Substitutions in a minibinder against Bacillus pumilus BPUM_1317

The starting design is a 70-residue minibinder that lays a four-stranded sheet against the UPF0180 protein BPUM_1317 from Bacillus pumilus. Every structure and binding effect described here is computed, not measured.

Target sequence: MTRIGVEPSLSDVEELLKQKGYDVVRIQNEQQMDQCDCYVVTGLDSNVLGISDTTTKASVITASGMTADEICQEVEQRVQ

Starting design: SPKVTIKAKFKGKRVLLSVTIQGKTIFAIVQGNRLYLIPFGLLSRRQKRAVRRELRRFIRREVKPYLLSQ

Backbone model:
Amino acid sequence: MTRIGVEPSLSDVEELLKQKGYDVVRIQNEQQMDQCDCYVVTGLDSNVLGISDTTTKASVITASGMTADEICQEVEQRVQ
Amino acid sequence: SPKVTIKAKFKGKRVLLSVTIQGKTIFAIVQGNRLYLIPFGLLSRRQKRAVRRELRRFIRREVKPYLLSQ
């Protein structure tokens, strides 16, 4: 079963994912962070390794510029 | 400058980071040439600047060599 970690500020996303039947954790400590298979966060920095960009979809979803419904759609695609 | 402590857990192609500054802890994930920050509590602008500086240094020294070897 996929466990989804959600940044504490994204309570509407957390509630919507729970309504859809996902196993959701609000990330508040290191143990909770370690238990998750997929993450929903707001912060992103690109090209931190100094290499050519890769299009590999990560298990991390950035919420910036997305509605809660769009975020949930993205989660559903990545956890399938 | 405030002291910044960074701990890493290396999980294949994903690196989980725990960053502690002045008793506050935030988390980060490095995966797919990207850094994802999970803000936890309210850091001051000075604290954020110190965390960002030390996190970039840590990634260059410890995280990048690991991930490129995966």

Binder Leu16, Phe27, Ile29 and Ile38 gather around target Met33, while binder Tyr36 lies against target Val41, Leu44, Val60 and Thr62. The binder's fourth strand pairs with the backbone around target Asp45, and binder Asn33 hydrogen-bonds along the target loop from Asn47 to Ile51.

The first design is Lys9Arg, on the binder's first strand, where the lysine forms a salt bridge with target Asp34. Bearing this substitution, the binder is predicted to bind more strongly, and it becomes the parent, the design on which further changes are made. Arg9 bridges both Glu30 and Asp34 of the target, and binder Lys7 and Ser18 also engage Glu30, although binder Lys11 releases Asp34. The broad guanidinium group probably suits two acids a helical turn apart.

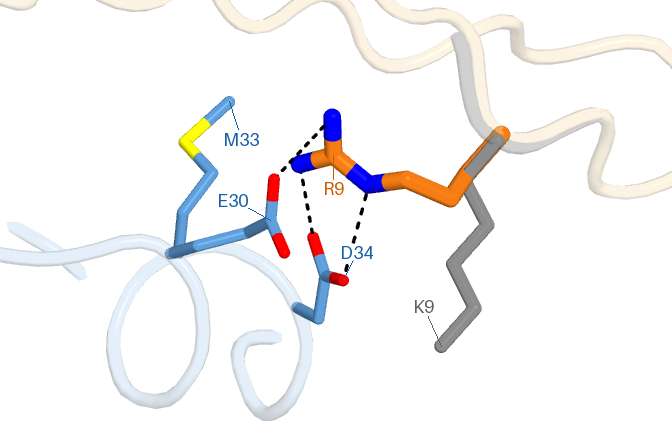
Lys9Arg beside target Glu30, Met33 and Asp34, with the old side chain gray, the new one orange and target residues blue. Only one of the repeated predictions is pictured each time, with dashes for its possible hydrogen bonds; the text goes by what most predictions agree on, which may be fewer bonds.

Arg14Leu replaces a second-strand arginine that touches target Tyr39 and hydrogen-bonds to target Ser59 and the Asp37 backbone. Carrying Arg14Leu, the binder is expected to attach about as firmly as the parent, which stays. Leucine loses those hydrogen bonds but rests against Tyr39 and Ser59, and binder Lys11 finds the target backbone. These gains may offset the loss.

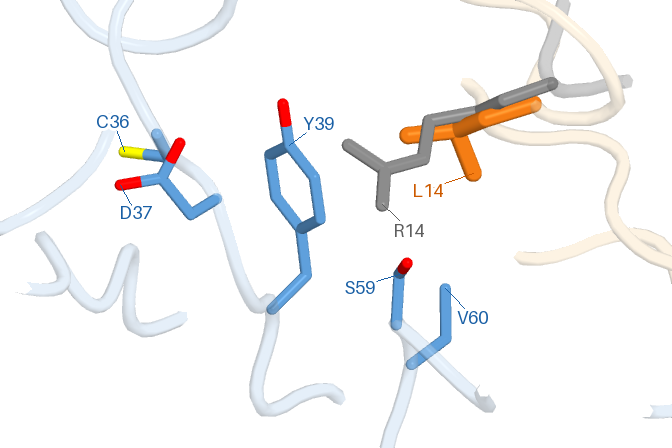
Arg14Leu near target Asp37, Tyr39 and Ser59.

Arg14Gln exchanges the same arginine for a neutral amide. As a variant of the parent, it is a weaker binder in the model and is dropped. Glutamine only grazes target Tyr39 and Ser59, and binder Gln31 loses its hydrogen bond to Ser59. It may suffer from offering neither a positive charge nor a leucine-like nonpolar surface.

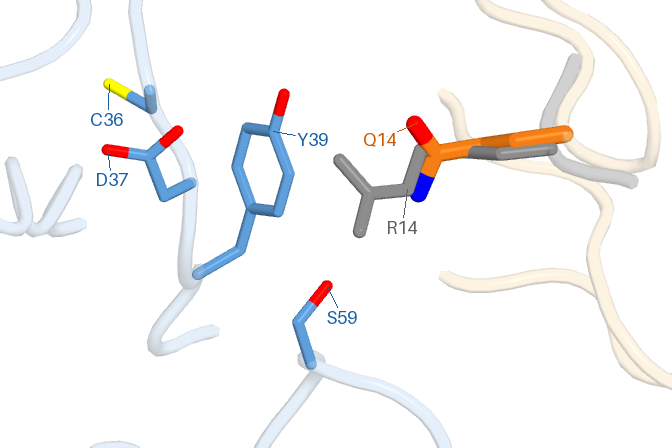
Arg14Gln near target Asp37, Tyr39 and Ser59.

Leu37Tyr+Pro39Asp alters the fourth strand and the loop after it. The leucine makes a backbone hydrogen bond with target Gly43, and the proline sits against target Glu7 and Pro8. For the modelled complex, this is a large affinity-enhancing change, and both substitutions enter the parent. Tyr37 keeps the backbone pairing, lies against target Gly43 and Asp45, and hydrogen-bonds to Asp45. Binder Asp39 still touches Pro8 and bonds through its backbone to Glu7, despite bringing two negative charges close. Better anchoring of this edge could explain the gain, though this design cannot divide the credit.

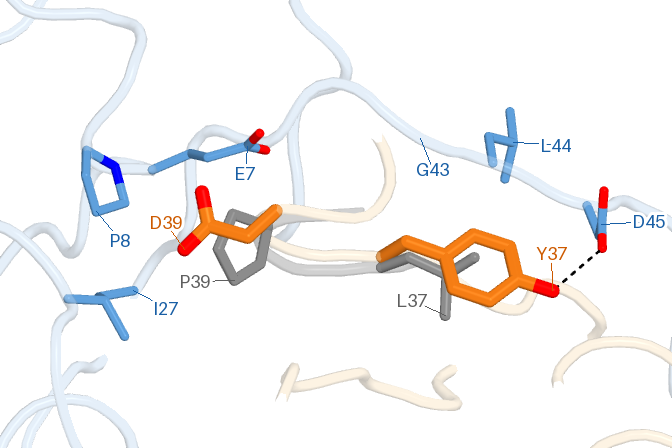
Leu37Tyr+Pro39Asp with target Glu7, Pro8, Gly43 and Asp45.

Arg34Gln+Asp39Gly changes a fourth-strand arginine that leans on target Leu44, along with the aspartate beside target Glu7 and Pro8. If the pair is introduced, binding is predicted to weaken, so the parent stands. Gln34 trades Leu44 for a hydrogen bond to target Ser46, while Gly39 keeps the backbone bond to Glu7 but leaves Pro8. Either lost contact, or the flexibility of glycine, could be responsible.

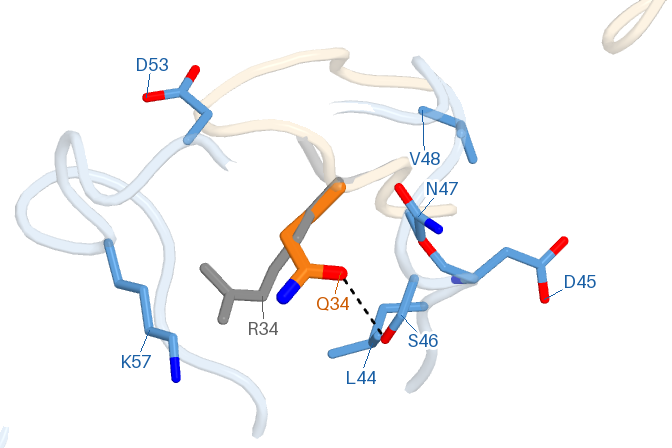
Arg34Gln with target Leu44, Ser46 and Asp53.

Ser18Lys+Asp39Asn replaces a second-strand serine hydrogen-bonded to target Glu30 and neutralizes the aspartate near target Glu7. Computed against the parent, the outcome is strongly negative for binding, and the pair is discarded. Lys18 forms a salt bridge with Glu30 and Asn39 retains the backbone bond and the contact with target Pro8, but binder Arg9 no longer lies against Glu30. Lysine may crowd this already basic patch of the binder, although the contacts do not explain so large a loss.

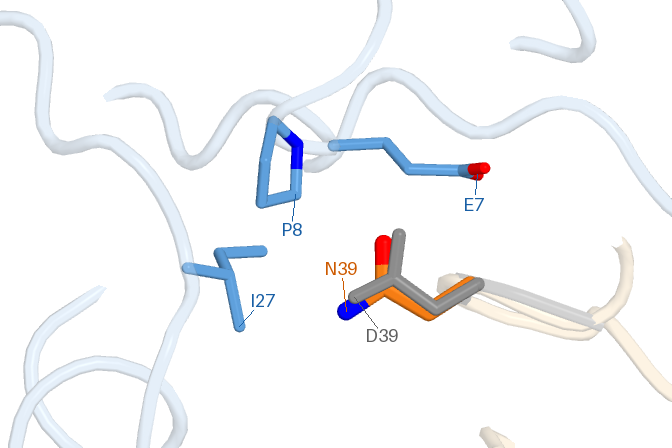
Asp39Asn with target Glu7, Pro8 and Ile27.

Leu35Ile+Tyr37Arg changes two fourth-strand residues paired with the target backbone. The leucine touches target Val48, and the tyrosine touches target Gly43 and Asp45. Bearing both substitutions, the binder is predicted to bind less strongly, and neither is kept. Ile35 preserves the leucine's contacts and Arg37 makes a salt bridge with Asp45, while binder Arg14 loses hydrogen bonds and binder Leu16 leaves target Met33. The sheet may sit less well overall, but neither substitution can be singled out.

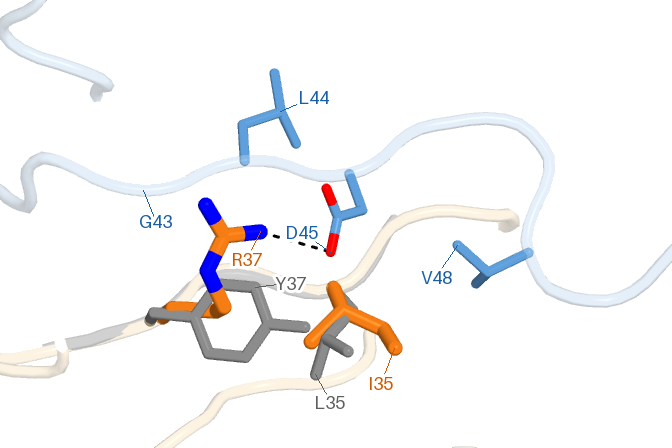
Leu35Ile+Tyr37Arg with target Gly43, Asp45 and Val48.

Arg14Lys replaces the arginine that, in this parent, touches target Tyr39 and hydrogen-bonds to target Ser59 and the Cys36 and Asp37 backbones. Carrying Arg14Lys, the binder is expected to attach more firmly, and this design becomes the parent. Lysine only brushes Asp37, Tyr39 and Ser59, so the contacts do not explain the gain. One possibility is that it keeps a useful charge near Asp37 with less bulk.

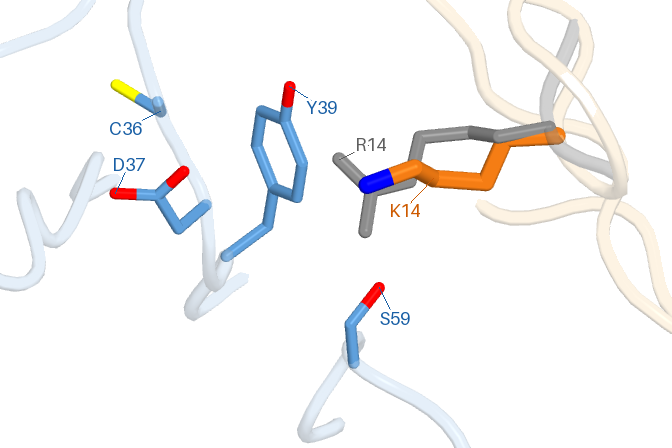
Arg14Lys near target Cys36, Asp37, Tyr39 and Ser59.

Arg34Phe puts an aromatic ring where the binder's arginine meets target Leu44. As a variant of the parent, it is a weaker binder by prediction and is set aside. Phenylalanine touches target Leu44 and Ser46, but elsewhere binder Lys7 loses its salt bridge to target Glu30. Removing a positive charge near target Asp53, this arginine's partner in the starting design, may also matter.

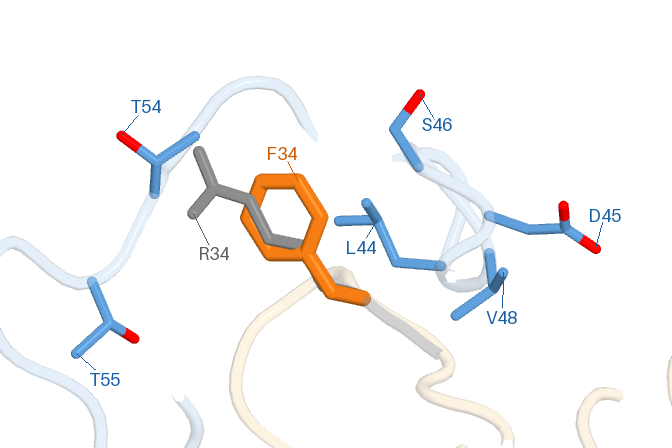
Arg34Phe with target Leu44, Asp45 and Ser46.

Arg9Lys+Ser18Lys changes the arginine spanning target Glu30 and Asp34 and the serine bonded to Glu30. For the modelled complex, this is a large affinity-reducing change, and the parent is retained. Lys9 reaches only Asp34, Lys18 hardly meets Glu30, and binder Lys7 loses its salt bridge there. The network around Glu30 largely comes apart, which is the likely cost. Both designs containing Lys18 fare much worse, though neither tests it alone.

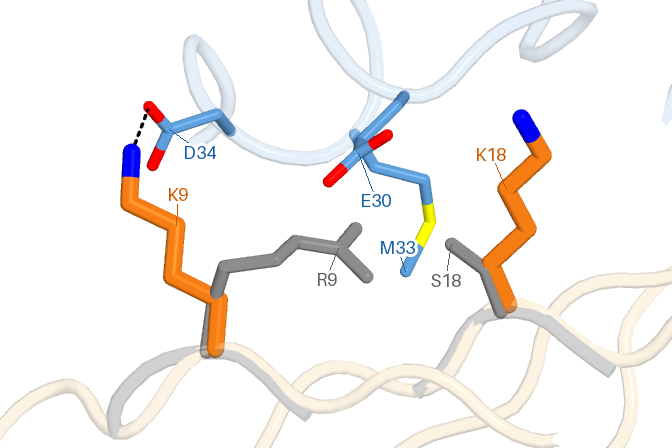
Arg9Lys+Ser18Lys with target Glu30, Met33 and Asp34.

Arg56Gln lies in the binder's helix, where the arginine hydrogen-bonds to the backbone of target Ser46. If it is introduced, predicted binding stays about the same, and the parent is unchanged. Glutamine makes no lasting contact with the target, while binder Asn33 gains a hydrogen bond to target Asp53. The arginine's bond appears either minor or readily compensated.

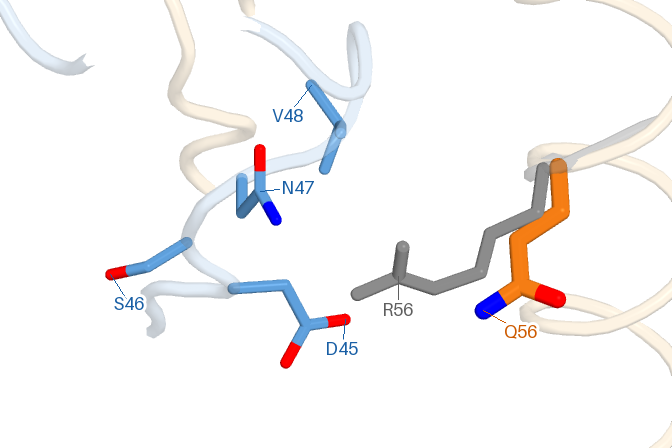
Arg56Gln near target Asp45, Ser46 and Asn47.

Ile38Phe enlarges a fourth-strand residue nestled among target Glu7, Ile27, Met33 and Val41. Computed against the parent, the outcome is flat for binding, so isoleucine stays. The ring keeps those neighbors and also reaches target Val6 and Tyr39. The pocket seems to accept a larger hydrophobic group without rewarding it.

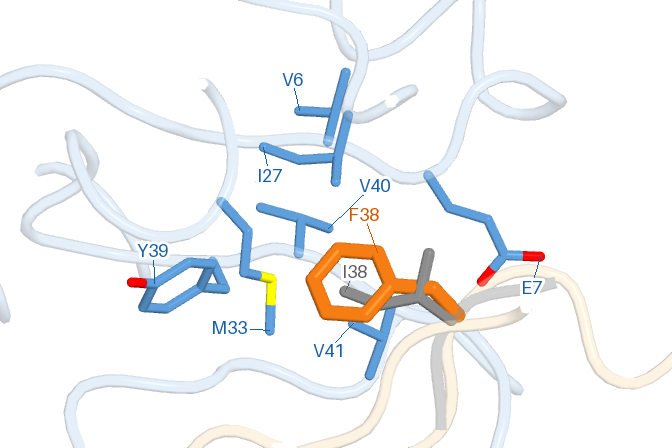
Ile38Phe among target Val6, Glu7, Ile27, Met33, Tyr39 and Val41.

Asp39Thr removes the binder carboxylate beside target Glu7 and Pro8. Bearing this substitution, the binder is modelled to bind less strongly, and aspartate is kept. Threonine preserves both the backbone hydrogen bond and the Pro8 contact while relieving the apparent repulsion, so the contacts leave the loss unexplained. This single change does suggest that losing aspartate contributes to the earlier glycine and asparagine results.

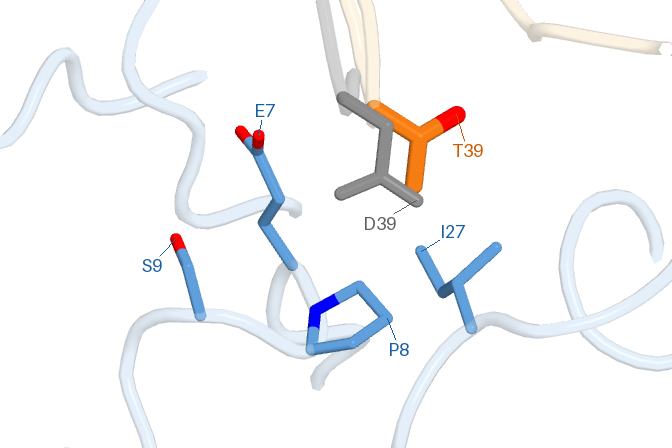
Asp39Thr with target Glu7, Pro8 and Ser9.

Lys7His+Lys64Met replaces a first-strand lysine salt-bridged to target Glu30 and a helix lysine that touches target Leu49 and bonds to its backbone. Carrying both, the binder is expected to attach with about equal firmness, and the pair is not adopted. His7 hydrogen-bonds to Glu30, and Met64 stays against Leu49 without the backbone bond. Each keeps its partner, which may be enough.

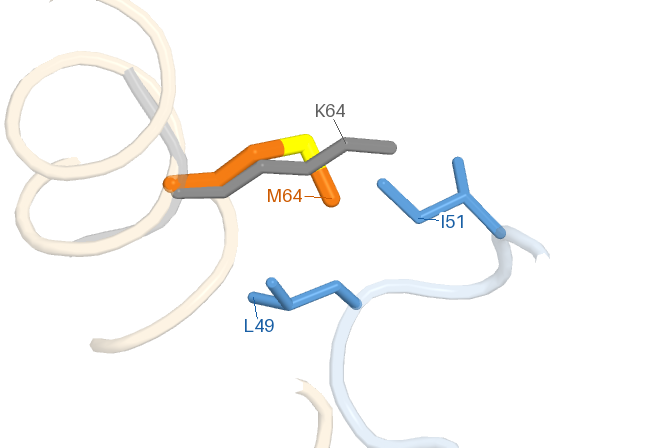
Lys64Met beside target Leu49 and Ile51.

Lys14Leu+Ile38Gln changes the lysine that skims target Asp37, Tyr39 and Ser59, together with the isoleucine in the pocket by target Met33. As a variant of the parent, it is a weaker binder in the computation and is not carried forward. Leu14 makes only glancing contacts, and Gln38 keeps target Glu7 but loses Ile27, Met33 and Val41. Since leucine at 14 earlier matches arginine, which lysine surpasses, both the loss of lysine and a polar group at a nonpolar pocket may contribute.

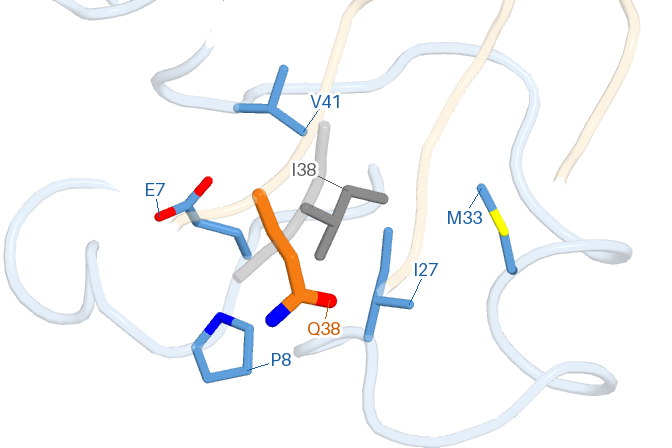
Ile38Gln with target Glu7, Ile27, Met33 and Val41.

Tyr37His puts a smaller ring in place of the tyrosine that touches target Gly43 and hydrogen-bonds to target Asp45. For the modelled complex, the change is roughly affinity-neutral, and tyrosine remains. Histidine keeps the backbone pairing and stays against Gly43 but gives up Asp45, while binder Lys14 and Asn33 gain hydrogen bonds elsewhere. A ring over Gly43 may therefore matter more than the bond to Asp45.

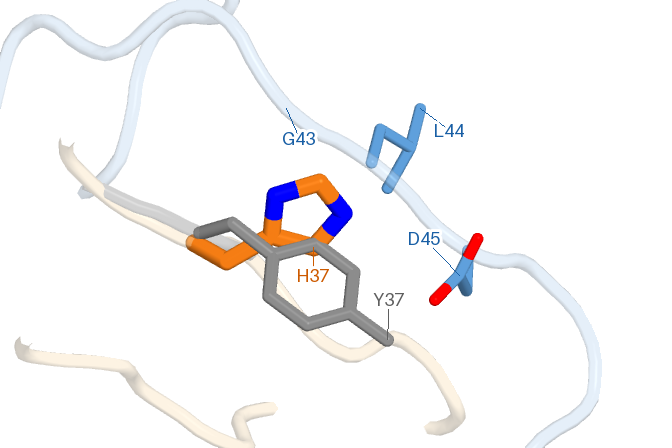
Tyr37His with target Gly43, Leu44 and Asp45.

The best design overall is Lys9Arg+Arg14Lys+Leu37Tyr+Pro39Asp. It is predicted to bind far better than the starting design, and its interface is modelled with confidence.

Final design: SPKVTIKARFKGKKVLLSVTIQGKTIFAIVQGNRLYYIDFGLLSRRQKRAVRRELRRFIRREVKPYLLSQ

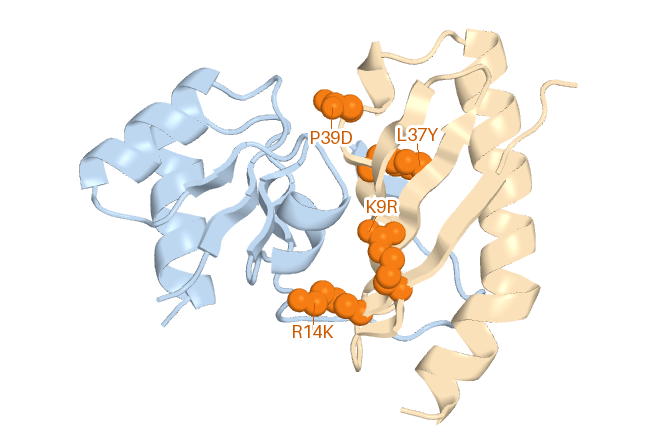
The final complex, with the target pale blue, the binder pale orange and side chains that differ from the start as orange spheres.

The predictions favor a binder that surrounds target Met33 with hydrophobic side chains, here at binder positions 16, 27, 29 and 38, with isoleucine or phenylalanine serving equally at 38. Next to this core, target Glu30 and Asp34 are best met by binder Arg9, supported by a small hydrogen-bonding residue at 18 and a polar partner at 7. Along the target loop from Gly43 to Ile51, the favored design pairs backbones through binder Asn33, Leu35 and position 37, where tyrosine and histidine both work. Binder Asn33, Tyr36 and most of the core are never varied, so their roles rest on modelled contacts alone. The predictions also prefer arginine at binder 34 and, for reasons the contacts do not reveal, lysine at 14 and aspartate at 39.

In the binder, they disfavor glutamine at 14, phenylalanine at 34 and threonine at 39. Lysine at 18, arginine at 37 and glutamine at 38 also look risky, although each appears only alongside another substitution. On this target, adding a salt bridge or removing an apparent repulsion does not guarantee better predicted binding.